Antibody Fv variants against a putative bacterial transcriptional regulator

The starting design was an antibody Fv set against a putative transcriptional regulator from bacteria. Nothing was measured at the bench, and all structures and binding effects here are computed predictions.

Target, possibly one domain of the protein: MIKCHLSRLMGERKLKIIDVARGSGVPRHMVAKLYYETAKRIDLETIDRLCRFFNCQVGDLFEYIPEKHTDKQDETNQR

Starting design: VH: EVKLEESGGGLVQPGGSMKLSCVASGIPFEFQGLSWVRQSPEKGLEWVAEIKSKPQDYATHYAASVKGRFTISRDDSKSSVYLQMNNLRPEDTGIYYCTTGGGGINTLGYWGQGTSLTVSS VL: DIVLTQSPASLAVSLGQRATISCRASESVKKDNINRLNWFQQRPGQPPKLLIYAASRLFSGVPARFSGSGSGTDFSLNIHPMEEDDTAMYFCQQSYKLPLTFGGGTKLEIK

Structure prediction before any mutation:
Amino acid sequence: MIKCHLSRLMGERKLKIIDVARGSGVPRHMVAKLYYETAKRIDLETIDRLCRFFNCQVGDLFEYIPEKHTDKQDETNQR
Amino acid sequence: EVKLEESGGGLVQPGGSMKLSCVASGIPFEFQGLSWVRQSPEKGLEWVAEIKSKPQDYATHYAASVKGRFTISRDDSKSSVYLQMNNLRPEDTGIYYCTTGGGGINTLGYWGQGTSLTVSS
Amino acid sequence: DIVLTQSPASLAVSLGQRATISCRASESVKKDNINRLNWFQQRPGQPPKLLIYAASRLFSGVPARFSGSGSGTDFSLNIHPMEEDDTAMYFCQQSYKLPLTFGGGTKLEIK
């Protein structure tokens, strides 16, 4: 399972979806999909722009969580 | 390319005042926190002050050694951050660096070349 | 204030060998499962340059021969293989709480 951490990165700086869209150049609807964790696909340019904006690595945006029975249920419910 | 350029340092007598400036380019300045960090042989690297971005209401924080004497400010239209230093003491002597950050995972990510301040009779 | 204690104060390492620098924090610098501990390199006459953030993540443009490890209070910077350009001062720094604090530094040079 891939966990998206965009909301945590934004929360540390109190950024809103519109702030990230303006600052990174990523379309607002894509920022929203990543924030609410509803995106199923992402292009490399979007990852690049977000990493530049947050000055971070890809691993700060996305984390691979090996599946355990109970942990998978929590990620599904966050949608 | 990210670039931070400090200016305004120099020689000043104890009790005097000095204002440092830093101009940034290559970053989304209005969404970045900014800090001043100083360096001296006696105390090494020492964080001085930070100013948050507009989403955090431009909140400011200071090291105890400078609180009440130093004021950090910013002008987003000029991509600039400032440090007004009053009632300067010999222990304020050092190289002053402008840095990005002040919150988040990777604070203090980019640094300027520094500007020298000497407080001496 | 969080005190960061680096060891050793000075280290000489042969070209191609491993350099290891330690940093111990007076209290845990872990928040939200992220170790808020960074490593900086400072060459003579230059500003500090961020190498490692979040204990183990390489900053943009930093070669993979630099690595960081540790958790909570105990952290290490590793350089392998050691190169001539790595002669510098190295500092750890915590971003867990204000005031931000730095270690006292470690001088690294070629043996």
């Amino acid at each position: 399972m891939i966990k998206c951490h965009l909301s945590r990165l934004m929360g540390e700086r109190k950024l809103k979806i519109i702030d990230v869209a303006r600052g990174s150049g990523v379309p607002r609807h894509m920022v929203a999909k990543l924030y609410y964790e509803t995106a199923k696909r992402i292009d490399l340019e979007t990852i690049d722009r977000l990493c530049r904006f947050f000055n971070c690595q890809v691993g700060d945006l996305f984390e691979y969580i090996p599946e355990k029975h109970t942990d998978k249920q929590d990620e599904t419910n966050q949608r | 390319e990210v670039k931070l350029e400090e200016s305004g340092g120099g020689l000043v007598q104890p009790g005097g005042s000095m204002k440092l400036s830093c101009v940034a380019s290559g970053i989304p300045f209005e969404f970045q926190g900014l800090s001043w960090v100083r360096q001296s042989p006696e105390k090494g690297l020492e964080w001085v002050a930070e100013i948050k971005s507009k989403p955090q209401d431009y909140a400011t924080h200071y090291a105890a050694s400078v609180k009440g004497r130093f004021t950090i400010s910013r002008d987003d239209s000029k991509s600039s951050v400032y440090l007004q230093m009053n009632n300067l003491r010999p222990e304020d002597t050092g190289i002053y660096y402008c840095t990005t950050g002040g919150g988040g995972i990777n604070t203090l990510g980019y640094w300027g070349q520094g500007t020298s301040l000497t407080v001496s009779s | 204030d969080i005190v960061l204690t680096q060891s050793p104060a000075s280290l000489a390492v042969s070209l191609g060998q491993r350099a290891t620098i330690s940093c111990r924090a007076s209290e845990s610098v872990k928040k939200d499962n992220i170790n808020r501990l960074n490593w900086f390199q400072q060459r003579p006459g230059q500003p500090p340059k961020l190498l490692i953030y979040a204990a183990s993540r390489l900053f943009s443009g930093v070669p993979a021969r630099f690595s960081g490890s540790g958790s909570g209070t105990d952290f290490s910077l590793n350089i392998h293989p050691m190169e001539e350009d790595d002669t510098a001062m190295y500092f750890c720094q915590q971003s867990y709480k204000l005031p931000l604090t730095f270690g006292g530094g470690t001088k690294l040079e070629i043996k």

Heavy- and light-chain residues carry the prefixes H: and L:, and target residues have none. Numbering is sequential along each chain and follows no antibody scheme.

The heavy chain laid H:F31 against L15, D19, R22, G23 and F53, while its third loop reached E12 and N55. The light chain formed salt bridges from L:R36 to E12 and from L:R57 to D60, and its framework residue L:Y53 lay against Q57 and D60. This design served as the first lead.

Mutant 1. H:P55D replaced a proline in the second heavy loop that rested against L15. Predicted binding was greatly reduced, and no reliable pose emerged. A carboxylate probably fared badly beside the nonpolar leucine, with the acidic D19 also nearby.

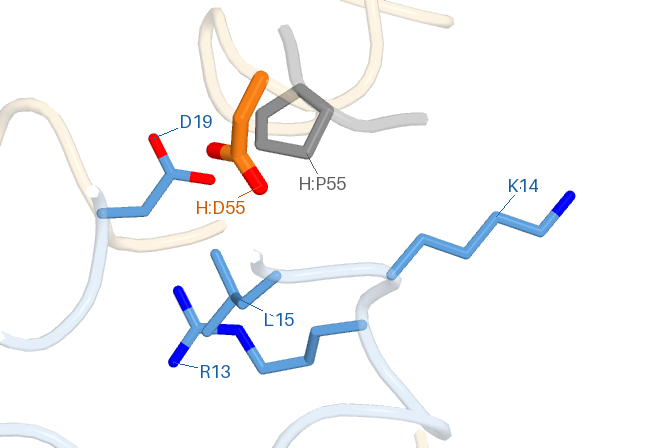
H:P55D near R13, K14, L15 and D19, with the old side chain gray, the new one orange and target residues blue. Here and below, any dashes link polar atoms that lie close in one sampled model; some don't hold up in repeat predictions, and the text doesn't count them.

Mutant 2. H:P55A put alanine in place of the same proline against L15. Predicted binding was improved, and this became the current lead. Alanine kept the leucine contact, so the contacts did not explain the gain. Removing the proline ring may have let the loop settle more comfortably.

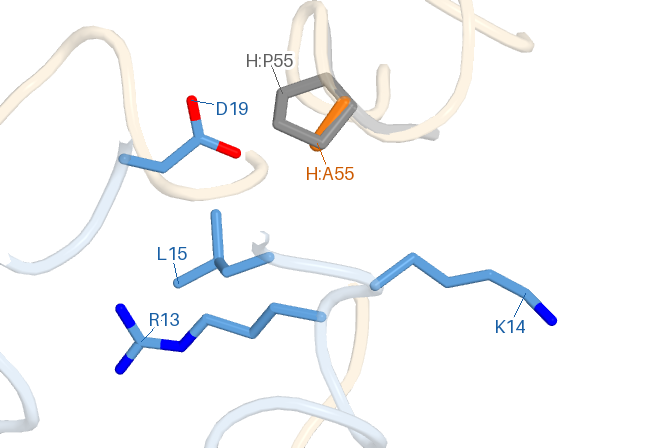
H:P55A with target residues R13, K14, L15 and D19.

Mutant 3. H:F31Q+H:S53Q+H:G104R+L:S60Q changed the phenylalanine lying on L15, D19, R22, G23 and F53, along with residues that only grazed R13, E12 and Q57, respectively. The mutant was a far poorer predicted binder and could not be placed with confidence. Losing the aromatic packing was a plausible cause, though any of the three enlarged side chains could have contributed.

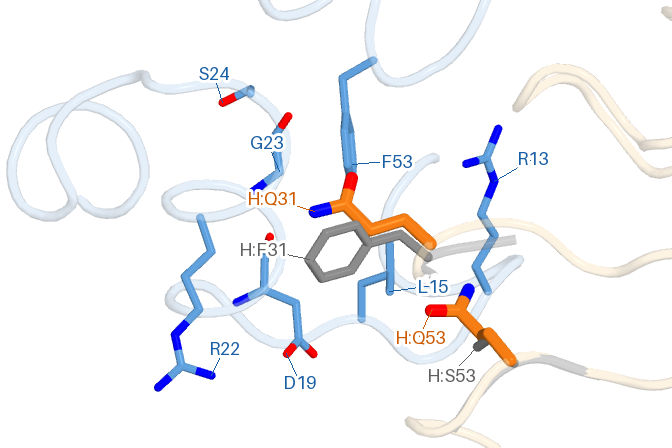
H:F31Q and H:S53Q laid onto the earlier design's pose, with R13, L15, D19, R22, G23, S24 and F53.

Mutant 4. The changes were H:Q32K+H:G101E+H:Y110F+L:I34L. H:Q32 had brushed R13, H:G101 had no lasting contact, H:Y110 had packed against and hydrogen-bonded to N55, and L:I34 had rested on R8. The combination was computed to be favorable and became the current lead. H:K32 hydrogen-bonded to the F53 backbone and H:E101 formed a salt bridge with R13, while H:I105 now packed against E12 and R13. H:F110 stayed on N55 without the hydrogen bond, L:L34 hardly reached R8, and L:F59 drew back from N55. Lysine suits exposed carbonyls at a helix end and glutamate complements arginine, so these pairings may have supplied the gain, but no change was tested alone.

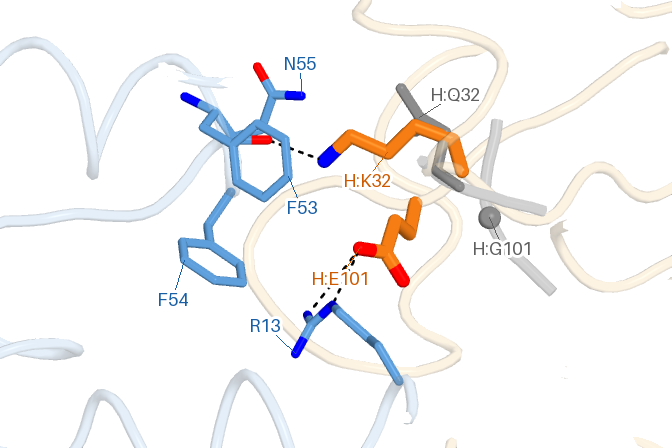
H:Q32K and H:G101E with R13, F53, F54 and N55.

Mutant 5. H:P28A+H:A55P+H:I105D+H:F110Y altered residues packed against F53, L15, the E12/R13 pair and N55, respectively, with positions 55 and 110 reverting to their starting identities. The predicted effect was strongly negative. Most of the packing survived, but H:D105 lost R13 and sat against the like-charged E12, and H:Y110 did not recover its hydrogen bond. The acid and the returning proline were both reasonable suspects.

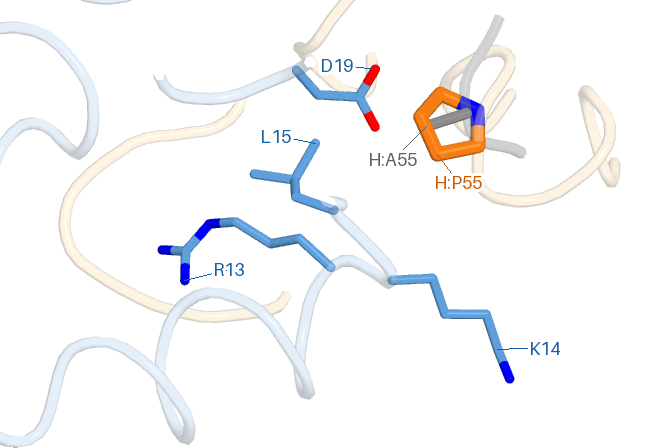
H:A55P beside R13, K14, L15 and D19.

Mutant 6. H:I105D alone replaced the third-loop isoleucine lying across E12 and R13. Predicted binding was reduced. The aspartate again touched only E12, probably trading nonpolar contact with the stems of those long side chains for charge repulsion. The loss was smaller than in mutant 5, suggesting that the other changes there had added to it.

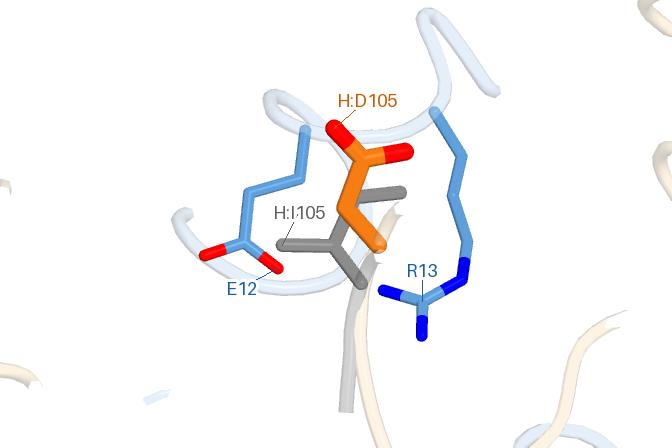
H:I105D with E12 and R13.

Mutant 7. H:A55D changed the current lead's alanine next to L15. This was computed to be highly unfavorable, leaving no dependable pose. Aspartate had now given the same result in two backgrounds, which supported the idea that this spot disfavors an acid.

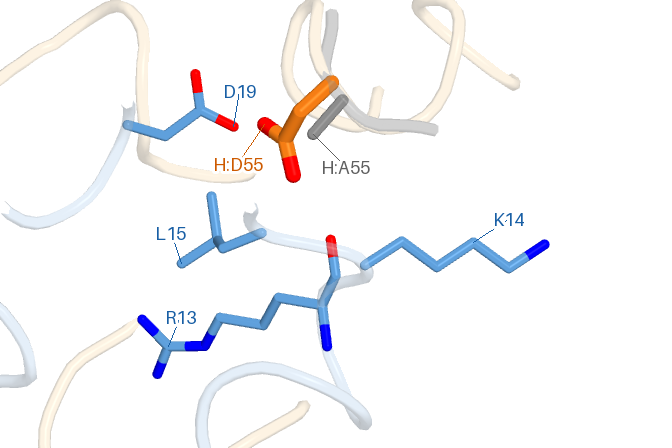
H:A55D alongside R13, K14, L15 and D19.

Mutant 8. H:F31W+H:G102S+H:G104K+L:Y53R replaced the phenylalanine on L15, D19, G23 and F53, two glycines skimming N55 and R13, and the tyrosine hydrogen-bonded to D60. Predicted binding was sharply reduced, and the model found no convincing arrangement. Tryptophan may have been too large for its site, or the third heavy loop may have needed its glycines, but the causes could not be separated here.

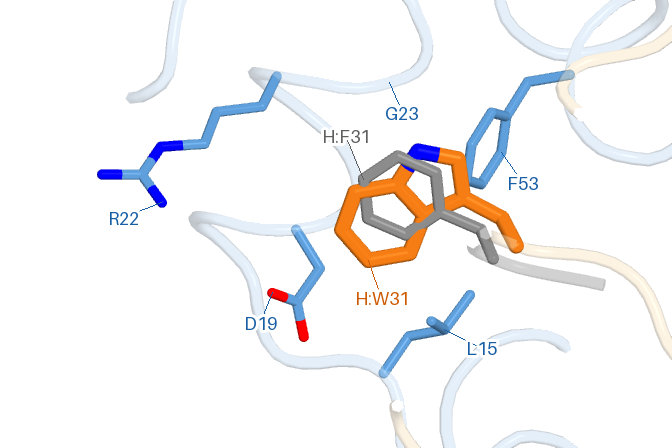
H:F31W with L15, D19, R22, G23 and F53.

Mutant 9. L:F59W enlarged a ring in the second light loop that made only glancing contact with N55 and Q57. The result was a better predicted binder, which became the current lead. Tryptophan packed against Q57, both L:Y53 and the L:L58 backbone hydrogen-bonded to that glutamine, and L:D32 came to rest on R8. The broader ring probably held Q57 where its neighbors could engage it.

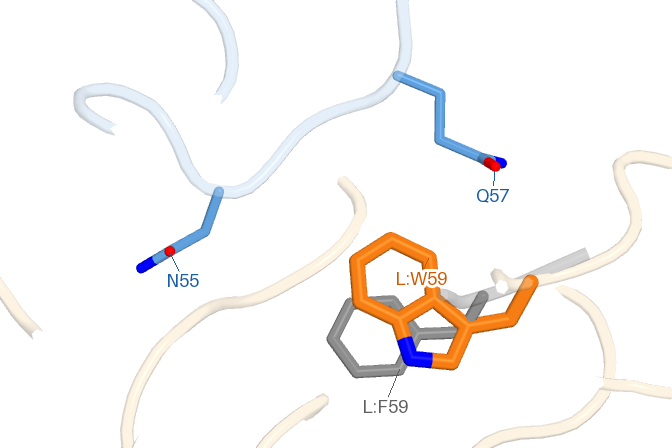
L:F59W with N55 and Q57.

Mutant 10. The changes were H:F31L+H:G103F+L:D32A+L:L58Y. H:F31 had covered D19, R22, G23 and F53, and H:G103 had shared a backbone-to-backbone hydrogen bond with N55. L:D32 had touched R8 near E12, and the L:L58 backbone had bonded to Q57. The predicted effect was large and negative, with no trustworthy pose. A bulky ring at H:103 could have blocked the close backbone approach, and leucine may have covered the H:31 site less well, though neither was isolated.

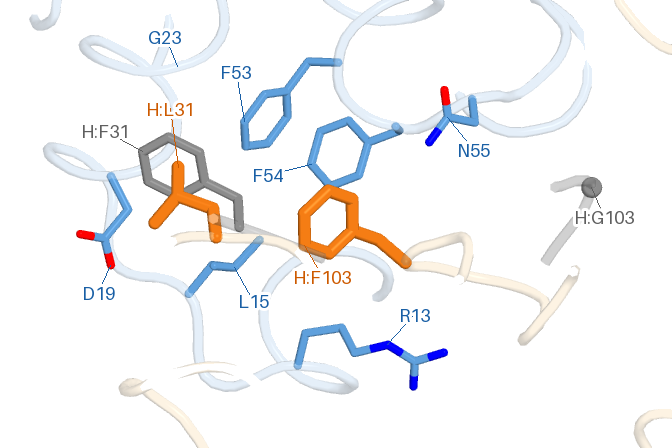
H:F31L and H:G103F with R13, L15, D19, G23, F53, F54 and N55.

Mutant 11. L:Y53F removed the hydroxyl from the framework tyrosine, which packed on D60 and hydrogen-bonded to Q57 and D60. Predicted binding was greatly reduced. The ring still lay against both residues, but its hydrogen bonds were gone, as was the bond from L:L58 to Q57. The hydroxyl appeared to anchor this polar network, and without it the D60 carboxylate faced a nonpolar ring.

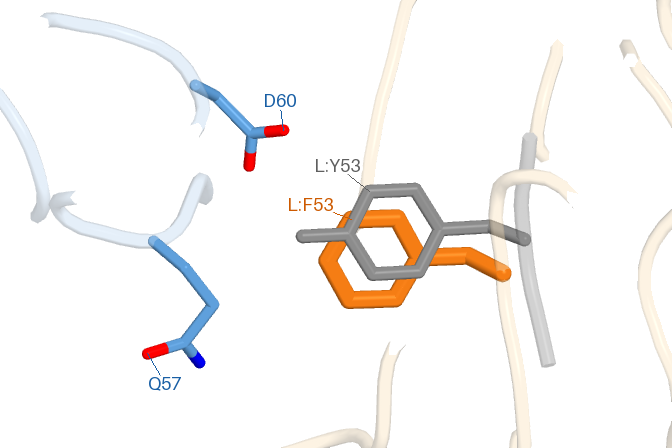
L:Y53F with Q57 and D60.

Mutant 12. L:Y53R put arginine in place of the same tyrosine at Q57 and D60. It was a poorer predicted binder than the current lead, though the loss was smaller than with phenylalanine. Arginine hydrogen-bonded to Q57 and formed a salt bridge with D60, but the L:L58 bond to Q57 and the L:D32 contact with R8 disappeared. Polar contacts seemed to matter most here, with tyrosine's rigid ring presenting them better.

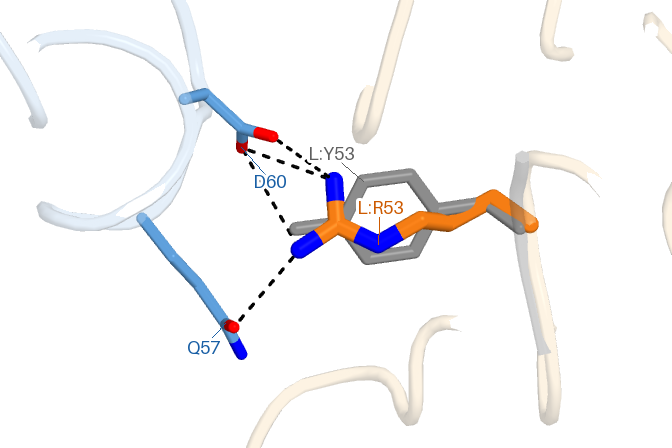
L:Y53R with Q57 and D60.

Mutant 13. H:G104K added a long basic side chain where glycine had just grazed R13. The change was computed to be unfavorable. Lysine made a salt bridge with D60 but also approached the positive R8, while H:I105 lost R13 and L:D32 lost R8. Repulsion and a shifted loop probably outweighed the new ion pair.

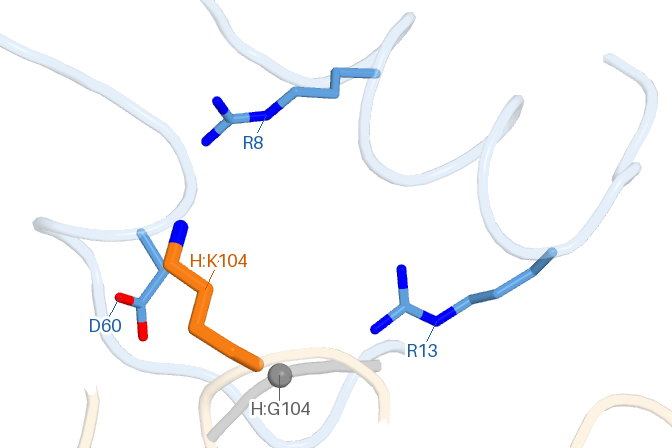
H:G104K with R8, R13 and D60.

Mutant 14. H:I105V shortened the isoleucine on E12 and R13 by one carbon. Predicted binding was essentially unchanged, and the current lead kept isoleucine. Valine touched both target residues. Taken with the aspartate result, this suggested that nonpolar character mattered more than exact length.

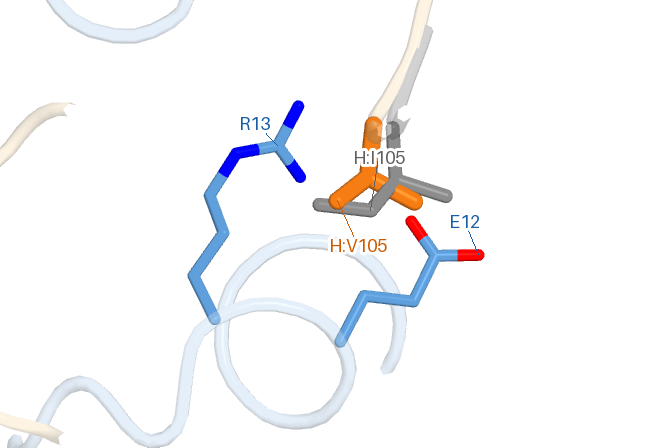
H:I105V with E12 and R13.

Mutant 15. L:W59M exchanged the tryptophan on Q57 for a flexible, nonaromatic side chain. The predicted effect was negative. Methionine made no persistent target contact, and the hydrogen bonds from L:Y53 and L:L58 to Q57 were lost, along with L:D32 packing on R8. This undid the contacts gained in mutant 9, consistent with a need for a broad, flat ring.

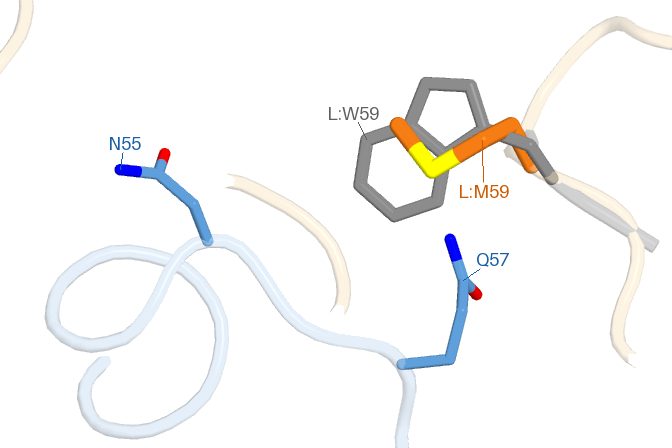
L:W59M with N55 and Q57.

Mutant 16. The changes were H:K32V+H:E101R+L:D32G+L:R57Y. H:K32 had bonded to the backbone of F53 and F54, and L:D32 had rested on R8. H:E101 and L:R57 had formed salt bridges with R13 and D60, respectively. Predicted binding was severely reduced, and no pose was well supported. Removing several polar anchors while setting an arginine opposite R13 was the likely cause, with each change's share unknown.

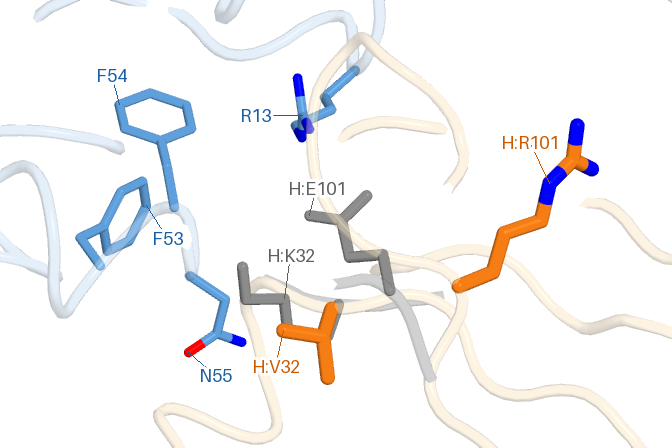
H:K32V and H:E101R laid onto the earlier design's pose, with R13, F53, F54 and N55.

Mutant 17. H:G102F+H:I105M+L:Y53S+L:S60T changed a glycine skimming N55, the isoleucine on E12 and R13, the tyrosine bonded to Q57 and D60, and a serine at the edge of Q57. The mutant was a much poorer predicted binder, with no credible placement. Serine was probably too short to replace the tyrosine's bonds, and phenylalanine may have crowded the heavy loop, but neither was tested separately.

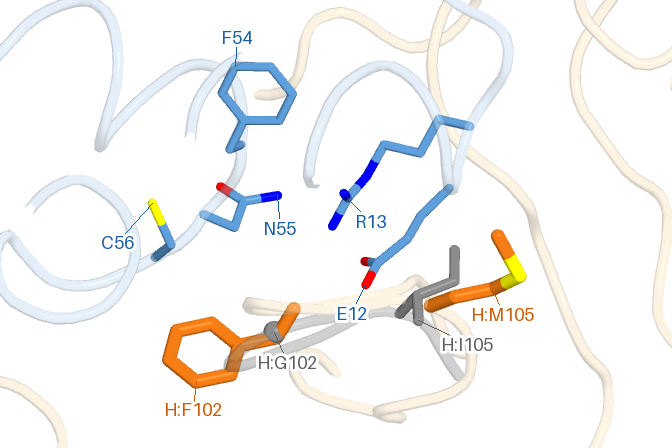
H:G102F and H:I105M with E12, R13, F54, N55 and C56.

The best design overall was mutant 9, carrying H:Q32K+H:P55A+H:G101E+H:Y110F+L:I34L+L:F59W. It was a far better predicted binder than the starting design, and its interface was modelled with confidence.

Final design: VH: EVKLEESGGGLVQPGGSMKLSCVASGIPFEFKGLSWVRQSPEKGLEWVAEIKSKAQDYATHYAASVKGRFTISRDDSKSSVYLQMNNLRPEDTGIYYCTTEGGGINTLGFWGQGTSLTVSS VL: DIVLTQSPASLAVSLGQRATISCRASESVKKDNLNRLNWFQQRPGQPPKLLIYAASRLWSGVPARFSGSGSGTDFSLNIHPMEEDDTAMYFCQQSYKLPLTFGGGTKLEIK

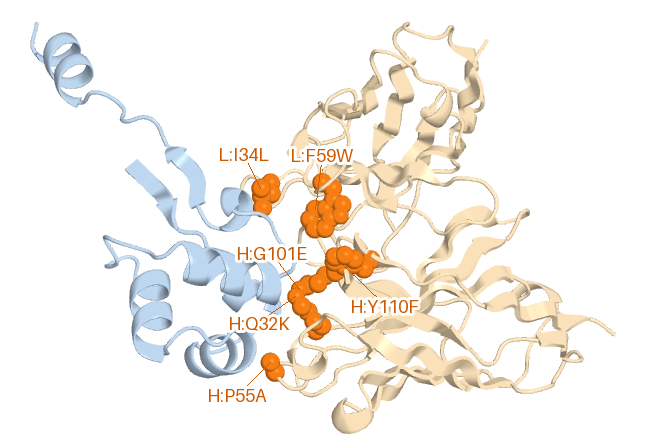
The whole final complex, with the target pale blue, the binder pale orange and side chains that differ from the start as orange spheres.

For this target, the predictions favor a polar network around Q57 and D60, with tyrosine at L:53 supplying hydrogen bonds and tryptophan at L:59 packing against the glutamine. They also favor a branched nonpolar residue, isoleucine or valine, at H:105 across E12 and R13, and a small neutral alanine at H:55.

The best model also used H:F31 on the patch formed by D19, R22, G23 and F53, H:K32 at the backbone of F53 and F54, and H:G103 against the N55 backbone. Its salt bridges joined H:E101 to R13, H:E30 to R22, L:R36 to E12 and L:R57 to D60. These are sensible features to keep, although none was tested by a single change.

The predictions argue against aspartate at H:55 or H:105, lysine at H:104 near R8, methionine at L:59 and, especially, loss of the L:Y53 hydroxyl. Replacing H:F31 or enlarging the glycines at H:102 and H:103 also warrants caution, though that evidence came only from combined changes. A new salt bridge to D60 was not enough to improve predicted binding when neighboring contacts were lost with it.